Student: The target is an antibiotic biosynthesis monooxygenase from Pseudomonas: MSINAVSTLEIEWTKGIDAELAVGIRNSVAELQCLQGCHSYTLTESAGQSHRWLLSGYWLSEEAMDRHFASVAIEMLLISIGNSAAAVRFGSFSRRLGEQHGTR

The starting nanobody is: QVQLVETGGGLVQAGGSLRLSCAASGNVEGIFAMGWYRQAPGKQRELVAAIFSSKGAAYADSVQGRFTISRDNAKNAVYLQMNSLTPEDTAVYFCNALVIEGGRNFEIEFYWGQGTQVTVSS

Predicted starting complex, target first:
Amino acid sequence: MSINAVSTLEIEWTKGIDAELAVGIRNSVAELQCLQGCHSYTLTESAGQSHRWLLSGYWLSEEAMDRHFASVAIEMLLISIGNSAAAVRFGSFSRRLGEQHGTR
Amino acid sequence: QVQLVETGGGLVQAGGSLRLSCAASGNVEGIFAMGWYRQAPGKQRELVAAIFSSKGAAYADSVQGRFTISRDNAKNAVYLQMNSLTPEDTAVYFCNALVIEGGRNFEIEFYWGQGTQVTVSS
């Protein structure tokens, strides 16, 4: 099975993140990893910019990626960071035409 | 730009009820979610209730079963019905809105109201 779509969720924090919020975000990542069509879902920090985090999802289809943007898991995540986030940016990326490998 | 105005706060005796209202104005077309937070003296602001575009609602454990959030999309307003109030519910209540801009590559902006005081006397 191959990855056909990538989602990004970039969070800019207004201040440093306390331990409780960090645990909550990791729990949200674990929930997102369980969504149908999710190959993996990861959390990374910006090198040299501690106020910026990146959540990356790797999806088996564009359709699975698109559905996750409306998921309860994403909605709960956004509400949970509302006290601390300055901005949240979503990105979506698809495999280029003609480069897909796999079945058939 | 989104502006949020809370109304409905006040003084009420324990066991009583209040209904908070929050009206959004400005560039309201991108409002994705609205909710209520509260901040009691000496405590951090905490989520009370939120209502999502999926029509789902989330509640803090301490208010589950007593508070109900509802939404009027035509008026871009959210309401919090607060029943069975106790002194522990005393706080400034803030309305919040999450506003989405863009298509598949979009941003979410967070907007806050000025707050409305709720005081529950014993």
């Amino acid at each position: 099975m191959s990855i056909n779509a990538v989602s990004t969720l970039e969070i800019e924090w207004t201040k440093g993140i306390d331990a409780e919020l960090a645990v909550g975000i990791r729990n949200s990542v674990a929930e997102l990893q369980c969504l149908q069509g999710c190959h993996s879902y990861t959390l990374t920090e910006s090198a040299g910019q501690s106020h910026r985090w990146l959540l990356s999802g790797y999806w088996l289809s564009e359709e699975a990626m698109d559905r996750h943007f409306a998921s309860v898991a994403i909605e709960m995540l956004l509400i949970s960071i509302g006290n601390s986030a300055a901005a949240v940016r979503f990105g979506s990326f698809s495999r280029r035409l003609g480069e897909q490998h796999g079945t058939r | 730009q989104v502006q949020l105005v809370e109304t409905g706060g006040g003084l009420v005796q324990a066991g009583g009820s209040l209904r908070l209202s929050c009206a959004a104005s400005g560039n309201v077309e991108g409002i994705f979610a609205m909710g209520w937070y509260r901040q009691a003296p000496g405590k951090q602001r905490e989520l009370v209730a939120a209502i999502f575009s999926s029509k789902g609602a989330a509640y803090a454990d301490s208010v589950q079963g007593r508070f109900t959030i509802s939404r009027d999309n035509a008026k871009n307003a959210v309401y919090l019905q607060m029943n069975s109030l106790t002194p522990e519910d005393t706080a400034v209540y803030f309305c919040n809105a999450l506003v989405i801009e863009g298509g598949r590559n979009f941003e979410i902006e967070f907007y806050w109201g000025q707050g409305t005081q709720v005081t529950v006397s014993s």

Tutor: Every structure and outcome here is a prediction, with no measured affinity behind it.

Student: Numbering sequentially along each chain, what does Glu109Phe do in the binder's CDR3? The glutamate has no lasting contact with the target.

Tutor: The modelled interface improves, and this candidate becomes the working design. Phenylalanine finds no lasting partner either, so the contacts don't explain the gain.

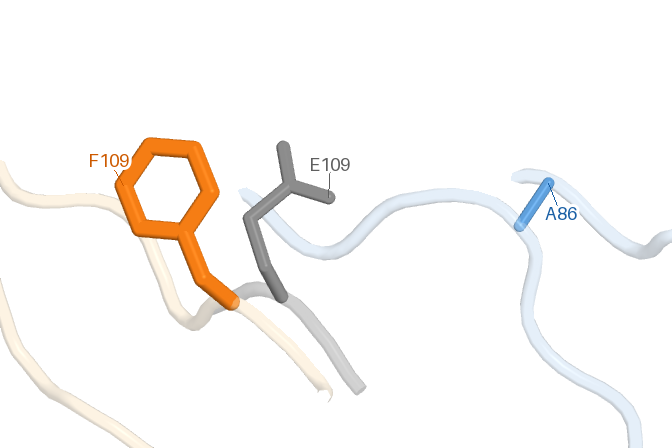
Glu109Phe near target Ala86, with the old side chain gray, the new one orange and target residues blue. Each close-up shows one of several predicted models, with close polar atoms joined by dashes; a bond that most other predictions lack is treated as absent in the text.

Student: In CDR2, Phe52 rests against the target's helical Glu75, Met76 and Ile79. What about Phe52Leu?

Tutor: It is predicted to be neutral, so Phe52 stays. Leucine keeps Glu75 and Met76 but loses Ile79, while binder Ser53 gains hydrogen bonds to Glu75. An aromatic ring seems dispensable here.

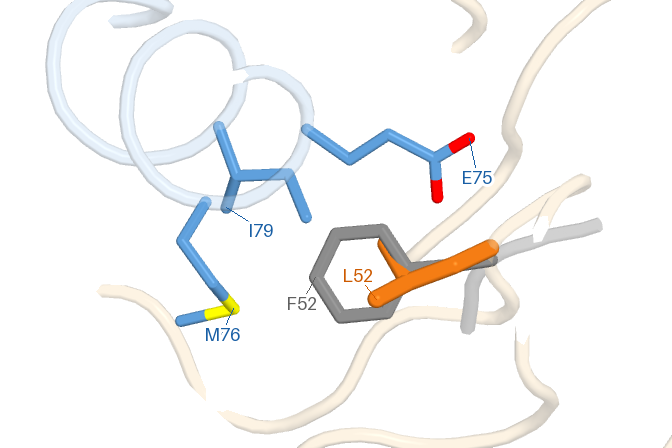
Phe52Leu with target Glu75, Met76 and Ile79.

Student: Ala33 in CDR1 only grazes target Ile79. How does Ala33Asn fare?

Tutor: The substitution is predicted to be tolerated, without advantage, and is not kept. Asn33 and binder Ser53 hydrogen-bond to target Glu75, and binder Phe110 reaches target Ile81, but binder Ser54 loses its bond to Glu75. The polar contacts may largely substitute for one another.

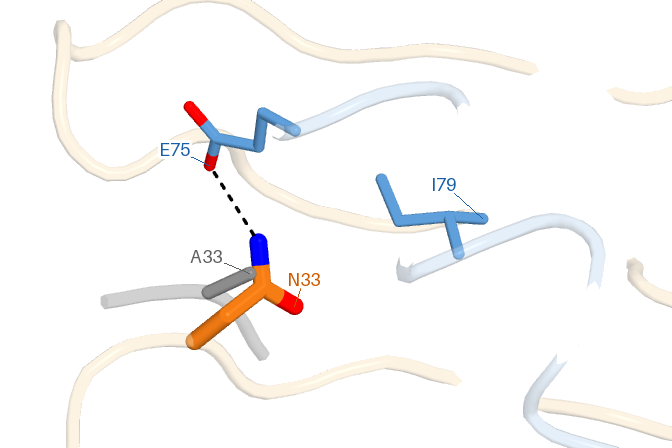
Ala33Asn with target Glu75 and Ile79.

Student: And Phe52Arg, replacing the ring that lies against target Glu75, Met76 and Ile79?

Tutor: The modelled interface deteriorates, so Phe52 remains. The candidate cannot be placed reliably on the target. Despite the nearby glutamate, a long, charged side chain probably suits this partly hydrophobic patch poorly.

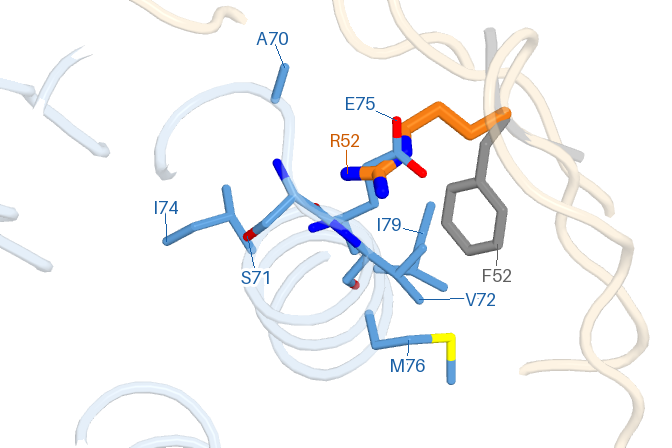
Phe52Arg overlaid on the earlier design's pose, with target residues including Glu75, Met76 and Ile79.

Student: Phe110 in CDR3 contacts target Gly82, Ala85 and Val88. What happens with Phe110Tyr?

Tutor: This is predicted to be beneficial, and it joins the working design. Tyrosine stays against Gly82 and hydrogen-bonds to the backbone of target Leu78, although the Ala85 and Val88 contacts drop away. The added hydroxyl plausibly anchors the ring to the helix.

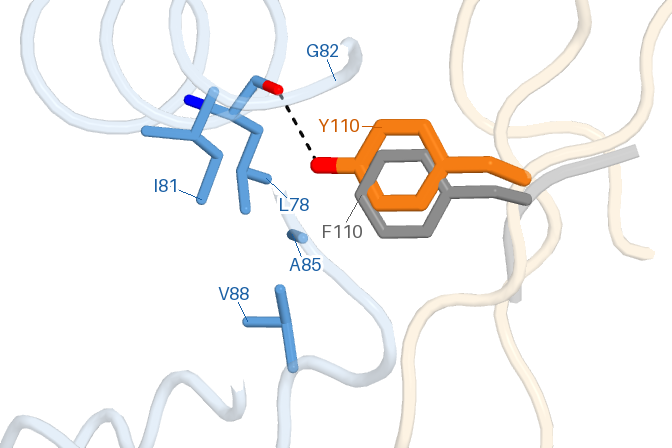
Phe110Tyr with target Leu78, Ile81, Gly82, Ala85 and Val88.

Student: What about Leu98Phe+Phe106Trp, both in CDR3? Leu98 touches target Leu78 and Ile79. Phe106 touches target Phe69 and Phe90, and pairs with the Phe90 backbone.

Tutor: The pair is predicted to be severely damaging and is dropped. Phe98 has the same partners as leucine, and Trp106 holds on to Phe90 but loses Phe69. The larger side chains may fit badly, though neither can be blamed individually.

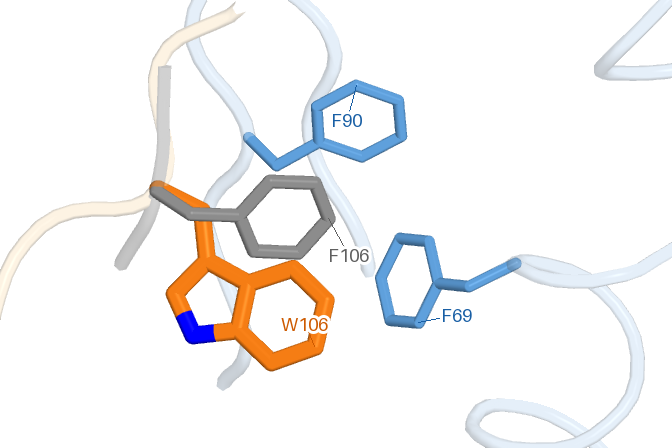
Phe106Trp with target Phe69 and Phe90.

Student: Then Phe106Asn alone, at that same contact with target Phe69 and Phe90?

Tutor: It is predicted to be deleterious, so Phe106 stays. Asparagine preserves the backbone hydrogen bond and contact with Phe90, but not with Phe69. A small polar group is probably a poor replacement for a ring among aromatic neighbours.

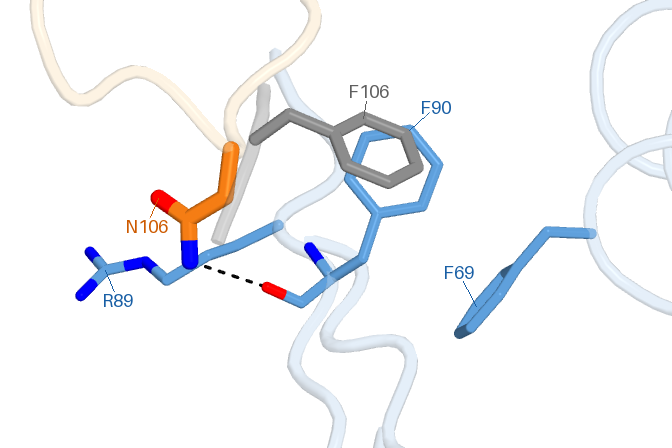
Phe106Asn with target Phe69, Arg89 and Phe90.

Student: Tyr110 bonds to the backbone of target Leu78 and lies against Gly82. What does Tyr110Thr do?

Tutor: The modelled interface deteriorates sharply, and tyrosine is retained. No dependable binding arrangement emerges. Threonine also has a hydroxyl, but presumably lacks both the reach and the broad surface of tyrosine.

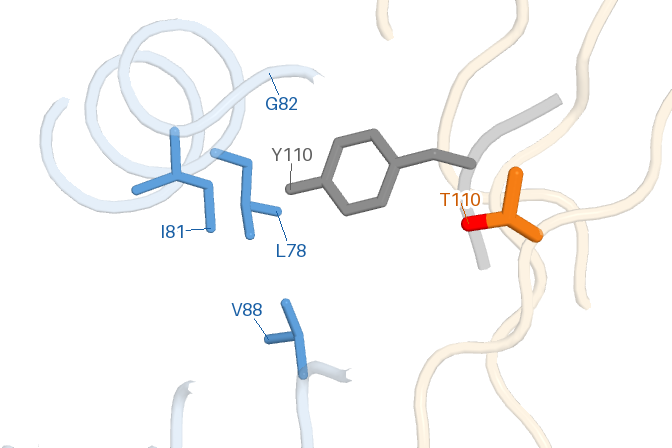
Tyr110Thr with target Leu78, Ile81, Gly82 and Val88.

Student: How about Phe52Val+Phe109Arg? In the working design, Phe52 touches target Glu75 and Ile79, while Phe109 has no regular partner.

Tutor: Together they are predicted to be advantageous, and both are carried forward. Val52 keeps Glu75, and Arg109 meets target Ala87. Binder Tyr110 adds contacts with target Ala85 and Ala86, including a backbone hydrogen bond to Ala86. Meanwhile, binder Leu47 and Leu98 lose target Ile79, and binder Ala58 loses Met76. Closer pairing of CDR3 with the target strand may outweigh those losses, but the credit cannot be divided.

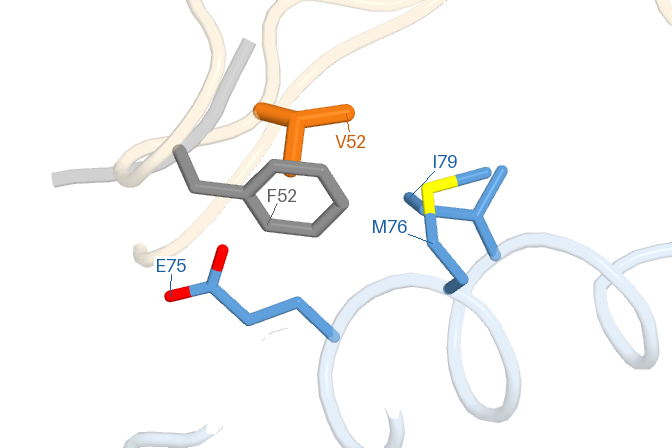
Phe52Val with target Glu75, Met76 and Ile79.

Student: Ser53 in CDR2 just brushes target Glu75, and Arg109 touches Ala87. What comes of Ser53Asn+Arg109Tyr?

Tutor: A strongly deleterious result is predicted, and neither is adopted. Neither new residue engages the target consistently. Binder Arg45 loses a hydrogen bond to target Asn83, and Tyr110 loses target Ala85. New contacts with target Ile79, Ser92 and Phe69 apparently fail to compensate, and either substitution could be responsible.

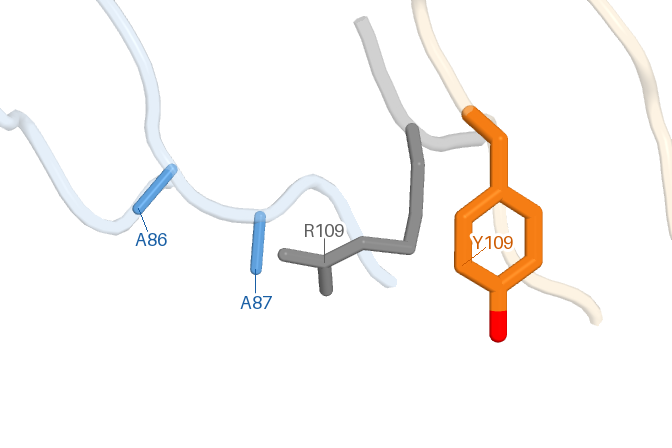
Arg109Tyr with target Ala86 and Ala87.

Student: Tyr110 now bonds to the backbones of target Leu78 and Ala86, and touches Gly82 and Ala85 through Ala87. What about Tyr110Gly?

Tutor: That is predicted to be highly damaging, so the working design stands. The candidate's position on the target becomes uncertain. Glycine removes the ring and hydroxyl that seem to bridge helix and strand, and may also loosen the loop.

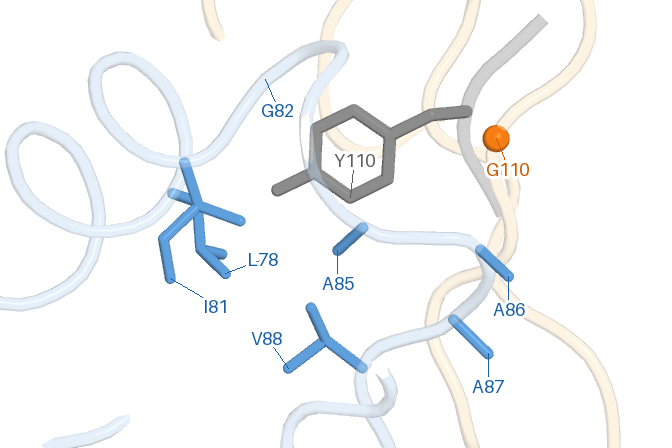
Tyr110Gly with target Leu78, Ile81, Gly82 and Ala85 through Val88.

Student: And Leu98Val+Tyr110Gly? Leu98 touches target Leu78, with Tyr110 making those same contacts.

Tutor: Again the modelled interface deteriorates greatly, and both are discarded. Val98 touches target Ile79 instead, and Gly110 makes a backbone hydrogen bond with target Gly82. At target Asn83, hydrogen bonds from binder Tyr37 and Asn96 replace those from Arg45. Glycine alone already causes a large setback, so little can be concluded about valine.

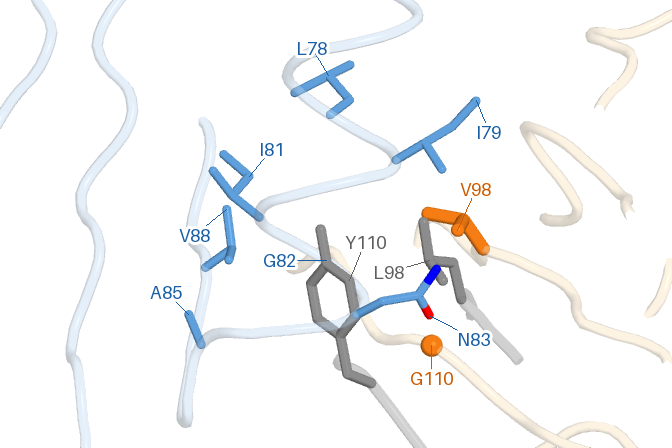
Leu98Val+Tyr110Gly with target residues including Leu78, Ile79, Gly82 and Asn83.

Student: What does Ser53Arg+Ile108Phe do? Ser53 skims target Glu75, while Ile108 in CDR3 pairs with the backbone of target Val88 and touches Phe90.

Tutor: The combination is predicted to be deleterious and is left behind. Arg53 gains a salt bridge and a backbone hydrogen bond with Glu75, Phe108 keeps isoleucine's partners, and binder Tyr110 loses target Ala87. The contacts don't clearly explain the decline, but a new salt bridge is no guarantee of a better prediction.

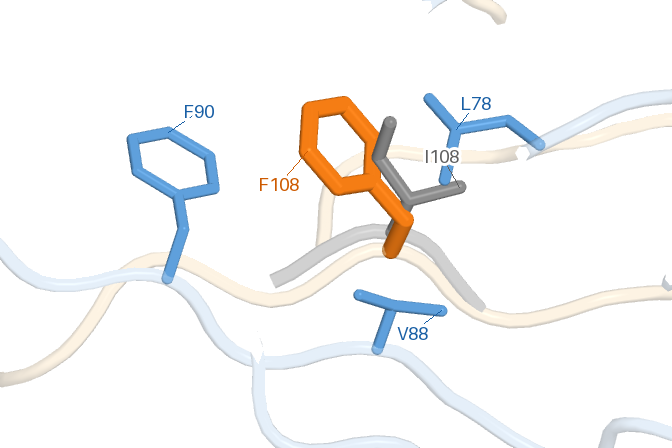
Ile108Phe with target Leu78, Val88 and Phe90.

Student: What about Ala33Leu+Ile108Ala? Ala33 currently has no persistent contact, and Ile108 still meets target Val88 and Phe90.

Tutor: The modelled interface improves, and both enter the working design. Leu33 settles against target Leu78 and Ile79. Ala108 gives up Phe90 but keeps the backbone bond to Val88. Binder Leu47 regains target Ile79 and Leu98 reaches Val88, while Tyr110 loses Ala87. Leucine may fill a hydrophobic gap while alanine makes room, though neither effect is isolated.

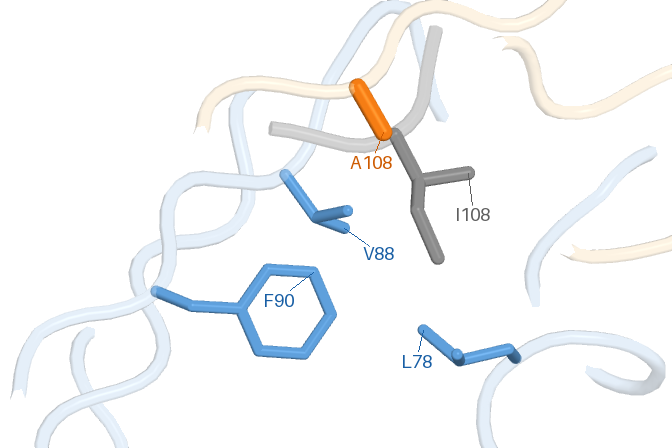
Ile108Ala with target Leu78, Val88 and Phe90.

Student: Leu98 now touches target Leu78 and Val88, and Phe106 meets Phe90 through both packing and backbone. How does Leu98Phe+Phe106Leu fare?

Tutor: It is predicted to be very damaging, so the working design is unchanged. There is no trustworthy placement from which to read contacts. Both candidates containing Phe98 do badly, which suggests crowding, but both also replace Phe106, so the cause remains open.

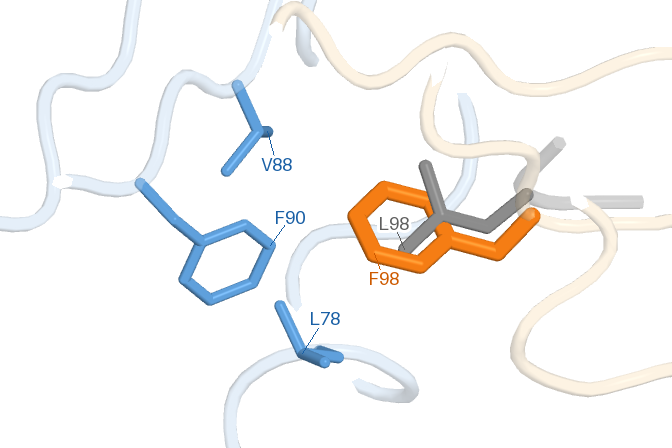
Leu98Phe with target Leu78, Val88 and Phe90.

Student: And Ala108Ser+Tyr110Leu? Ala108 pairs with target Val88. Tyr110 bonds to the backbones of target Leu78 and Ala86, and touches Ile81, Gly82, Ala85 and Ala86.

Tutor: The modelled interface deteriorates markedly, and neither is kept. The complex cannot be modelled with confidence. Losing tyrosine is a plausible cause, given the earlier results with threonine and glycine, although serine may contribute.

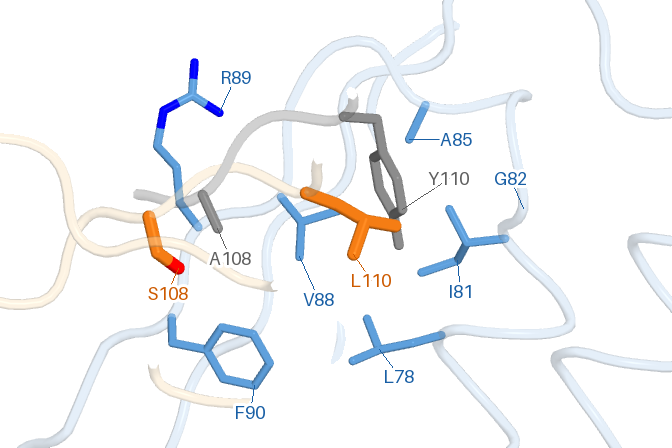
Ala108Ser+Tyr110Leu with target residues including Leu78, Gly82, Val88 and Phe90.

Student: Which design is best overall?

Tutor: The one carrying Ala33Leu+Phe52Val+Ile108Ala+Glu109Arg+Phe110Tyr. It is predicted to be far better than the start, with a confidently modelled interface: QVQLVETGGGLVQAGGSLRLSCAASGNVEGIFLMGWYRQAPGKQRELVAAIVSSKGAAYADSVQGRFTISRDNAKNAVYLQMNSLTPEDTAVYFCNALVIEGGRNFEARYYWGQGTQVTVSS

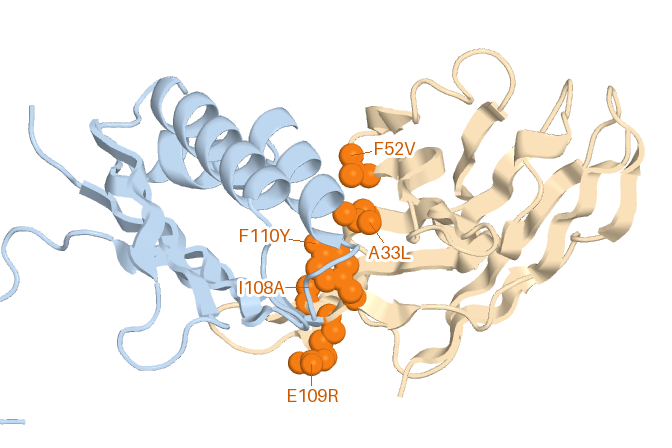
The final complex, with the target pale blue, the binder pale orange and side chains that differ from the start as orange spheres.

Student: So what does this target want from a binder?

Tutor: The predictions favor hydrophobic cover for its helix and backbone pairing with its strand. Binder Phe32, Leu33 and Leu98 cover target Leu78, while Leu33, Leu47, Ala50 and Val52 surround Ile79. At the polar edges, binder Ser54 bonds to target Glu75, framework Arg45 to Asn83, and framework Tyr37 to the Ile79 backbone.

Along the strand, binder positions 106, 108 and 110 pair with target Phe90, Val88 and Ala86, and binder Glu107 forms a salt bridge with target Arg89. The predictions favor phenylalanine at 106 and especially tyrosine at 110, which also reaches the Leu78 backbone. Alanine suffices at 108 alongside Leu33, and 52 accepts hydrophobic side chains of several sizes. Position 109 is less clear, since its arginine arrives with another substitution and ends up near the like-charged target Arg89.

They argue against arginine at 52, asparagine at 106 and small residues at 110. Phenylalanine at 98 and larger polar residues at 53 also look unpromising, though that evidence comes only from paired substitutions.